Interviewer: How does a small protein grip a helical surface that is mostly greasy but bordered by polar and charged side chains? That is the problem posed by this site on protein GrpE from a Tissierellia bacterium, and the binder is a 73-residue minibinder.

The target sequence is: MPKKKHEPDIEDTQVDDTETNEQTEDVIEQPDPLKELTDENDKLKDQLLRAQAELQNYRKRVEREKNDIYRFANEKYLSDFLNVVDTIDRAKIMMIDTTDTVTVSDGIELIQKQINEFLDRQGVKAITALDQPFDHNLHHAVLSEESDKGEGIVLEELQKGYTLNDKILRPSMVKVSK

The starting binder is: SSEYEEFLKSKGFSPEEIDILLKIAEAGSKIFKGNYNYDDIDNFIEKIEDLAEKGDYKALIALLQLIVKILKQ

Modelled complex:
Amino acid sequence: MPKKKHEPDIEDTQVDDTETNEQTEDVIEQPDPLKELTDENDKLKDQLLRAQAELQNYRKRVEREKNDIYRFANEKYLSDFLNVVDTIDRAKIMMIDTTDTVTVSDGIELIQKQINEFLDRQGVKAITALDQPFDHNLHHAVLSEESDKGEGIVLEELQKGYTLNDKILRPSMVKVSK
Amino acid sequence: SSEYEEFLKSKGFSPEEIDILLKIAEAGSKIFKGNYNYDDIDNFIEKIEDLAEKGDYKALIALLQLIVKILKQ
């Protein structure tokens, strides 16, 4: 009785194992074509594995280089952004000297808060300098002045210094006692 | 005209100044919201430094006040 139609496993490469031991070309002194194809297949597999490993190593290197580029660019822009921070601090000082008014000063303080929150999210922290012992790792002395506070004390912070993730982004520019 | 345009008009800025200040205030607001790219940072830094160099503190203060208004929305 007819018909019974199983859907064969079309993917089955083992059906193609018919190429195995049924070859009859065994009387030739030279390597047979099956051995040459098998050796070439093994060579190609090894090349594929090496290419895959090289690609994976390349991808890892590219990802690291991309992250380094982003980190370096971010440090540069944060350093440049400190000029904006200084400008806003100066603008607030100038407004304190005017007769106009609590409302404008409150607006500036709000933006200063937003700036400080932005810097904190980036890992940027102000260096403590005023009234501290001078520290050549954190401070750059640009002026000195006699004082009754003793020798080697930061008397005035002329420009705020900052760190980025505990690395110096810029030192504090200070006046020190002598 | 938007609320922000009217604010800048009340401060006496020209239409050309208003257009520039609005663009920079939007860039600044993106920075402080944490939704920015480096063009936003570059544009904001460039304009702030330009205003400071020229001593245009009226425009600088108006720009900062505008950013605060945007952030409070």

Designer: Nonpolar side chains need to fit closely enough to displace water, without burying polar groups that have no partner. The structures here are models, and every verdict on binding is a prediction drawn from them, with nothing measured. Each step is compared with the reference, the best design up to that point.

Interviewer: The first change is I41V, in binder helix 3. What does it do?

Designer: Ile41 only grazes the target's Tyr77. The calculation has no real preference between the two versions, so the starting design remains the reference. Valine rests against Tyr77, and the binder's Tyr36 gains a hydrogen bond to that residue, while the binder's Asp42 and Leu60 lose some packing. These shifts may simply cancel.

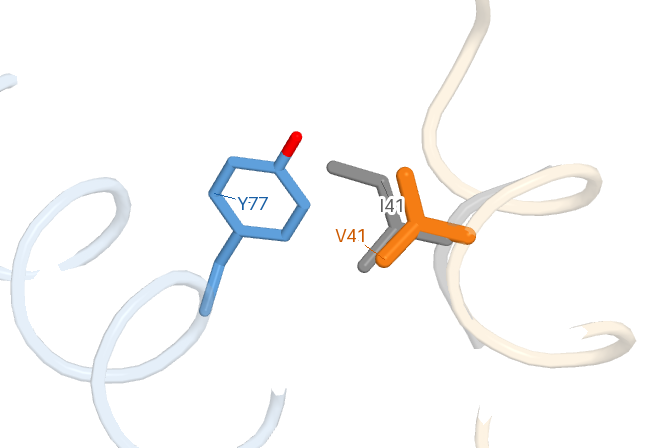
I41V beside target Tyr77, with the old side chain in gray, the new one in orange and the target's residues in blue. Here and below, any dashes link polar atoms that lie close in one sampled model; only those that persist from model to model count as bonds in the text.

Interviewer: What about Y36V, in the loop before helix 3?

Designer: Tyr36 lies against the target's Phe118. Valine is disfavored by the calculation, and the change is dropped. The model cannot place this variant reliably, but a short, branched side chain plausibly fails to replace the broad contact between aromatic rings.

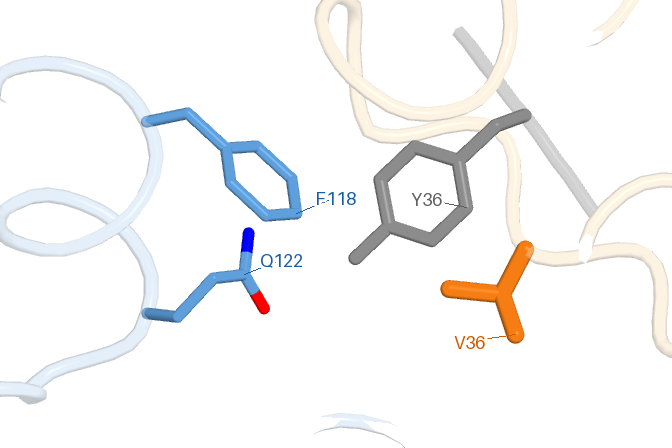
Y36V with target Phe118 and Gln122.

Interviewer: And V68A, in helix 4?

Designer: Val68 touches the target's Leu110 and Ile111. This change is strongly favored by the calculation and becomes the reference. Alanine keeps Ile111 and meets the target's Gly107 in place of Leu110. Glycine has no side chain, so a lone methyl group probably lets the helices nestle together there. Alanine also tends to suit a helix better than valine does.

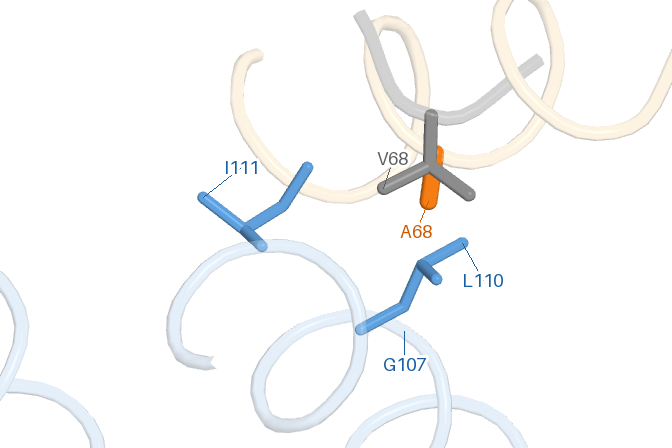
V68A with target Gly107, Leu110 and Ile111.

Interviewer: Staying in helix 4, how does Y57K fare?

Designer: Tyr57 leans on the target's Met94. The calculation disfavors lysine, so tyrosine stays. Lysine still reaches Met94, and the binder's Leu60 regains contact with the target's Thr87. A flat ring is probably a better partner for methionine's sulfur and methyl group than a flexible, charged chain.

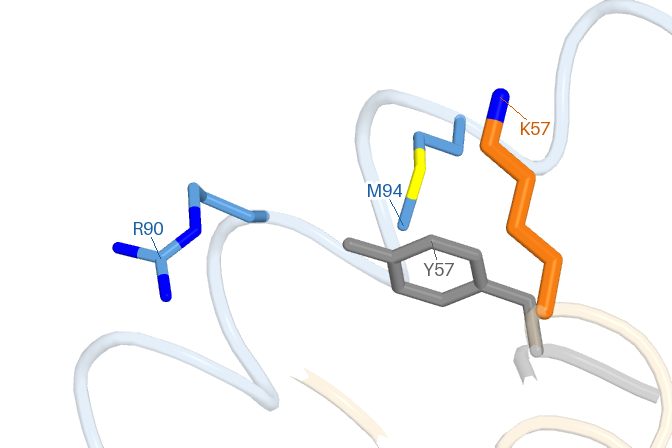
Y57K with target Arg90 and Met94.

Interviewer: What happens with F32L, in helix 2?

Designer: Phe32 sits against the target's Ile111, Gln114 and Ile115, and its backbone forms a hydrogen bond with Arg121. Leucine is favored by the calculation and joins Ala68 in the reference. It keeps all those contacts, and the neighboring Ile31 now reaches the target's Phe81. The smaller side chain may let this end of the helix settle more comfortably.

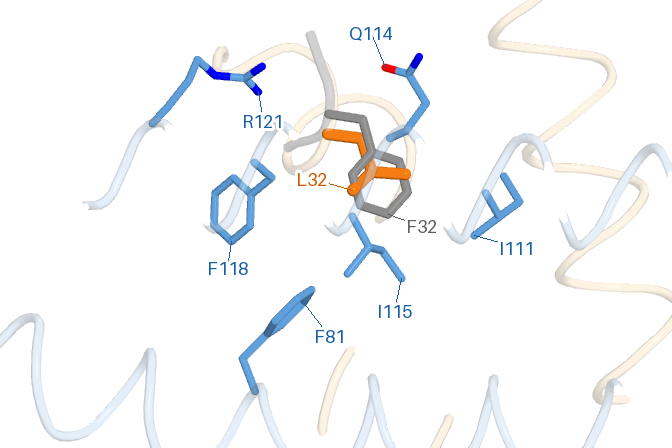
F32L with target Phe81, Ile111, Gln114, Ile115, Phe118 and Arg121.

Interviewer: Back at binder position 41, what does I41M do?

Designer: In the current reference, Ile41 rests on the target's Tyr77. The calculation favors methionine, which is carried forward too. It touches both Tyr77 and Phe81, although the binder's Ile31 gives up its own contact with Phe81. Reach seems to be the difference: shortening this side chain to valine is neutral, whereas a long, flexible one can span both rings.

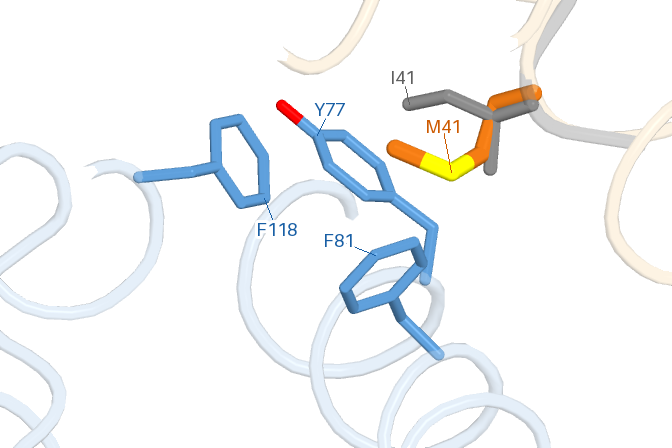
I41M with target Tyr77, Phe81 and Phe118.

Interviewer: How about E49Y, further along helix 3?

Designer: Glu49 makes a hydrogen bond to the target's Asn83. Tyrosine comes out disfavored by the calculation and is not kept. Yet it also bonds to Asn83, lies against it, and adds a hydrogen bond to the backbone of the target's Asp80. The contacts do not explain the result, a reminder that extra hydrogen bonds need not improve a design.

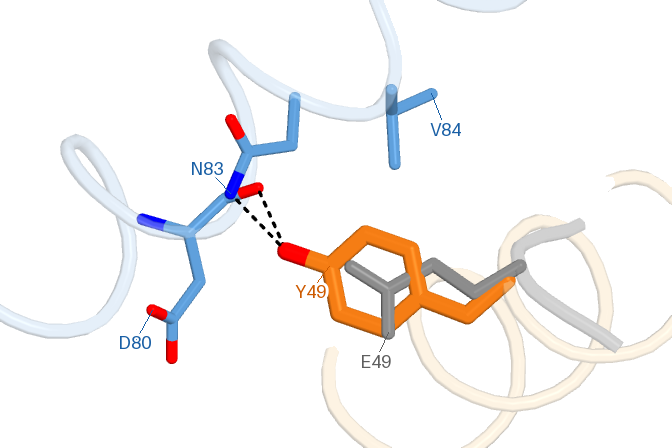
E49Y with target Asp80, Asn83 and Val84.

Interviewer: And E49D at the same position?

Designer: This keeps the charge but shortens the side chain that bonds to Asn83. The calculation is indifferent, and Glu49 stays. Aspartate only brushes the target's Asn83 and Val84, while the binder's Leu32 and Leu64 lose contact with Phe118 and Ile111, respectively. Since the hydrogen bond disappears at no clear cost, it probably contributes little.

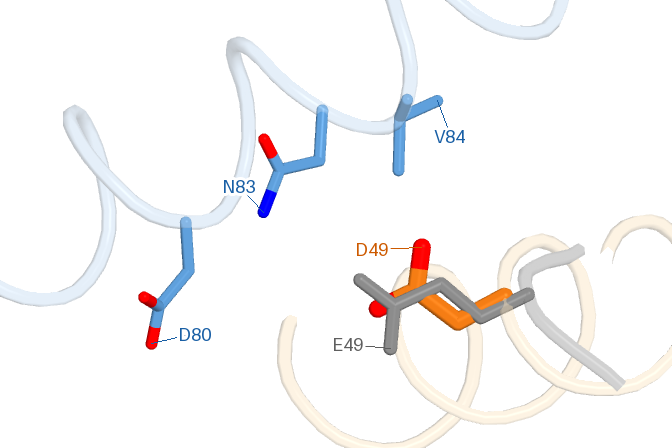
E49D with target Asp80, Asn83 and Val84.

Interviewer: What does L32Y do in helix 2?

Designer: Leu32 by now lies against the target's Gln114, Ile115 and Phe118, with its backbone still bonded to Arg121. Tyrosine is heavily disfavored by the calculation, so leucine remains. No dependable bound arrangement emerges. Since leucine also outperforms phenylalanine, the space may be tight for a ring, and tyrosine adds a hydroxyl that could be hard to satisfy.

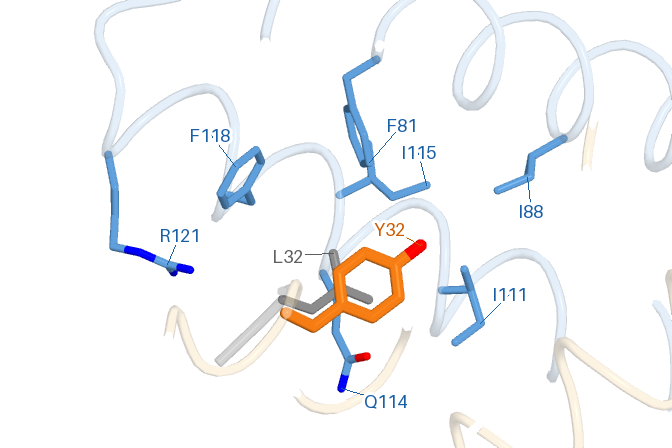
L32Y with target Phe81, Ile88, Ile111, Gln114, Ile115, Phe118 and Arg121.

Interviewer: I48L swaps one isomer for another in helix 3. What follows?

Designer: Ile48 sits on the target's Val84 and Thr87. The calculation strongly disfavors the swap, and it is discarded. Leucine keeps Val84 but trades Thr87 for Ile88, and the binder's Leu64 loses Ile111, though Leu60 picks up Thr87. Leucine branches farther from the backbone than isoleucine, so it likely puts the same bulk where it disturbs neighboring packing.

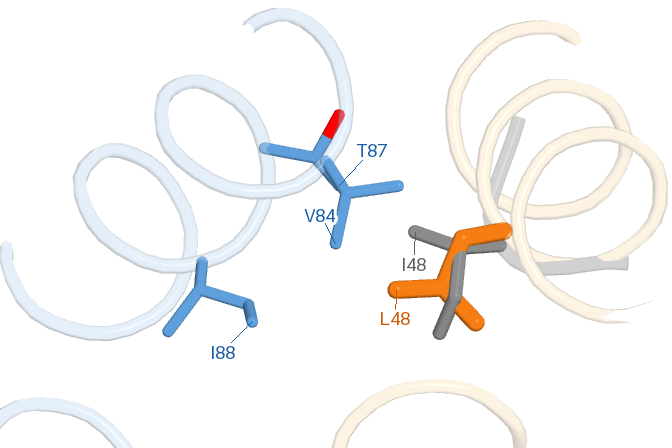
I48L with target Val84, Thr87 and Ile88.

Interviewer: What about L64Q, in helix 4?

Designer: Leu64 fits against the target's Ile88, Ile108 and Ile111. Glutamine is disfavored by the calculation by a wide margin, so the reference stands. It touches the same isoleucines, but they offer its amide no side-chain hydrogen bonds, and burying it there is probably costly. Among other shifts, the binder's Ala68 moves from Gly107 to Leu110, and Gln65 loses the target's Val104.

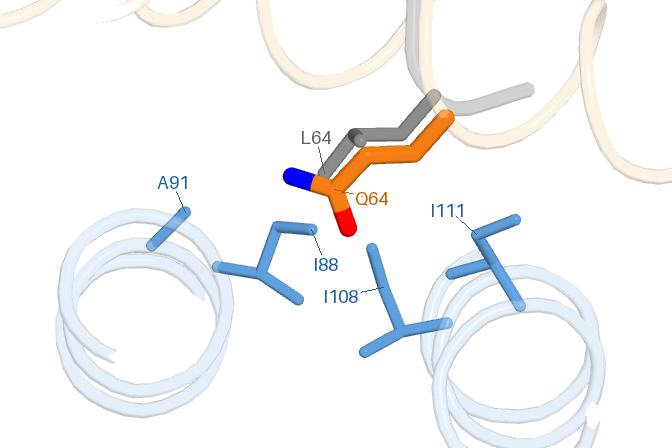
L64Q with target Ile88, Ala91, Ile108 and Ile111.

Interviewer: And L64I?

Designer: Again the residue replaced is the leucine among those isoleucines. The change is neither favored nor disfavored by the calculation, and Leu64 is retained. Isoleucine keeps the same partners, and the binder's Leu60 gains Thr87. Taken with glutamine, this suggests that the position needs nonpolar character more than a particular branching pattern.

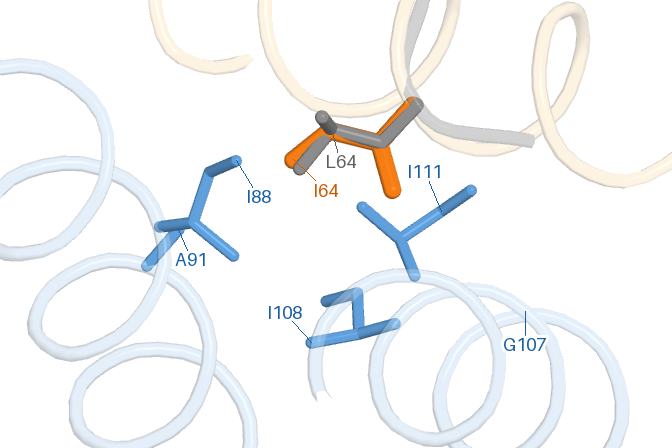
L64I with target Ile88, Ala91, Gly107, Ile108 and Ile111.

Interviewer: Returning to helix 3, how does I48K turn out?

Designer: It replaces the isoleucine resting on the target's Val84 and Thr87. Lysine is sharply disfavored by the calculation, leaving the reference as it is. The modeled placement is too uncertain to read contacts from. Putting a charge against Val84 is probably costly, and like leucine, lysine lacks the branch near the backbone that seems to fit here.

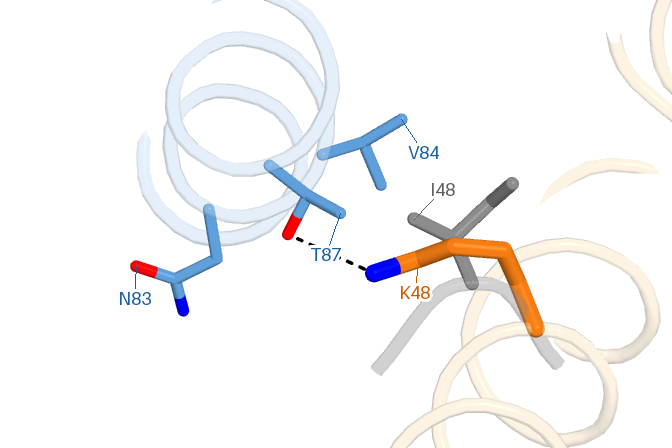
I48K with target Asn83, Val84 and Thr87.

Interviewer: What does K72H do, at the end of helix 4?

Designer: Lys72 lies along the target's Leu110. The calculation treats the two about equally, and lysine stays. Histidine makes no persistent contact with the target, which suggests that this peripheral touch matters little.

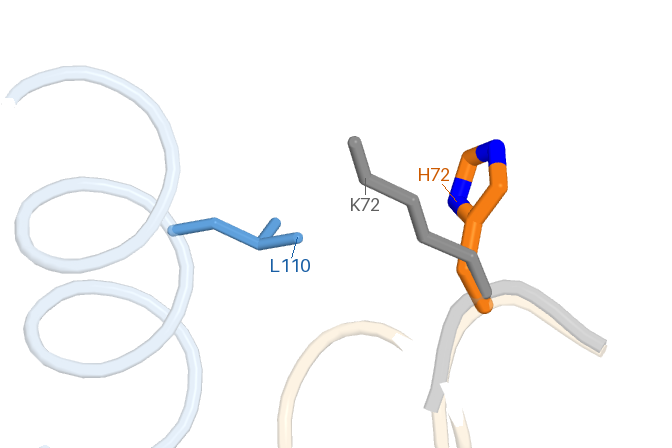
K72H with target Leu110.

Interviewer: And L60Y, in the same helix?

Designer: Leu60 only skims the target's Thr87 and Ala91. The calculation disfavors tyrosine, so it is set aside. It sits against both residues and forms hydrogen bonds to Thr87 and to the backbone of Thr87 and Ile88. Elsewhere Ile31 regains Phe81, but the binder's Leu32, Ile48 and Gln65 lose Phe118, Thr87 and Val104, respectively. The ring may win its own contacts by pushing the rest of the interface out of register.

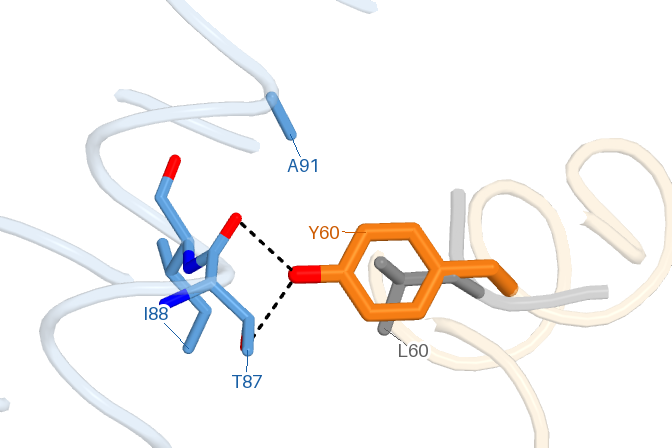
L60Y with target Thr87, Ile88 and Ala91.

Interviewer: What about I45F, in helix 3?

Designer: Ile45 contacts the target's Asp80, Phe81 and Val84. Phenylalanine is strongly disfavored by the calculation and is not adopted. It keeps those partners, but the binder's Met41 and Phe44 both lose Phe81, and Glu49 loses its hydrogen bond to Asn83. The larger ring probably props the helix away from the target.

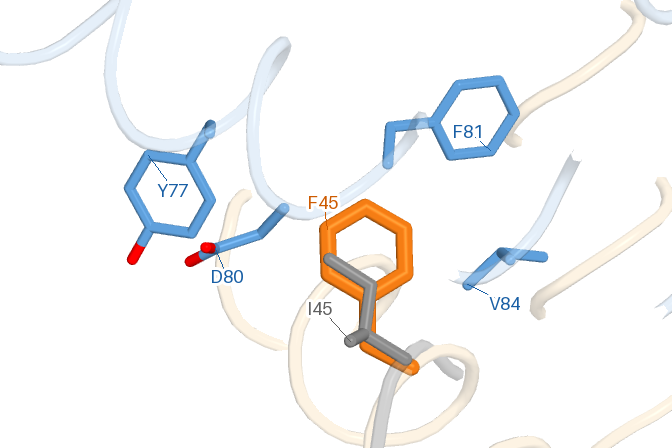
I45F with target Tyr77, Asp80, Phe81 and Val84.

Interviewer: Which design is best overall?

Designer: The one carrying V68A, F32L and I41M. The calculation favors it strongly over the start, and its interface is predicted with confidence.

Its sequence is: SSEYEEFLKSKGFSPEEIDILLKIAEAGSKILKGNYNYDDMDNFIEKIEDLAEKGDYKALIALLQLIAKILKQ

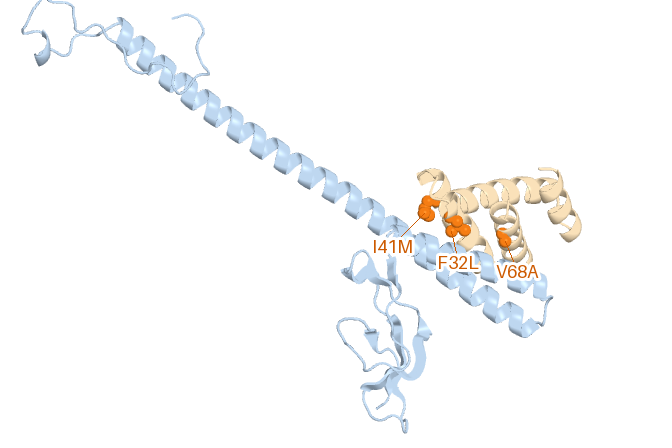
The whole final complex, with the target in pale blue, the binder in pale orange and the side chains that differ from the start as orange spheres.

Interviewer: So what does this target want from a binder?

Designer: The predictions favor closely fitted nonpolar side chains. On binder helix 4, that means alanine at 68 opposite the target's Gly107, leucine or isoleucine at 64 among Ile88, Ile108 and Ile111, and tyrosine at 57 against Met94. On helix 3, it means methionine at 41 to span Tyr77 and Phe81, with isoleucines at 45 and 48 over Val84. Around the target's Phe118, they favor leucine at 32 and tyrosine at 36.

Binder positions 49 and 72 can lose their contacts at little predicted cost. The predictions argue against large rings at 32, 45, 49 and 60, against polar or charged groups at 48 and 64, and against assuming that leucine can always stand in for isoleucine. Here they favor a side chain that lets its neighbors fit over one that merely adds contacts of its own.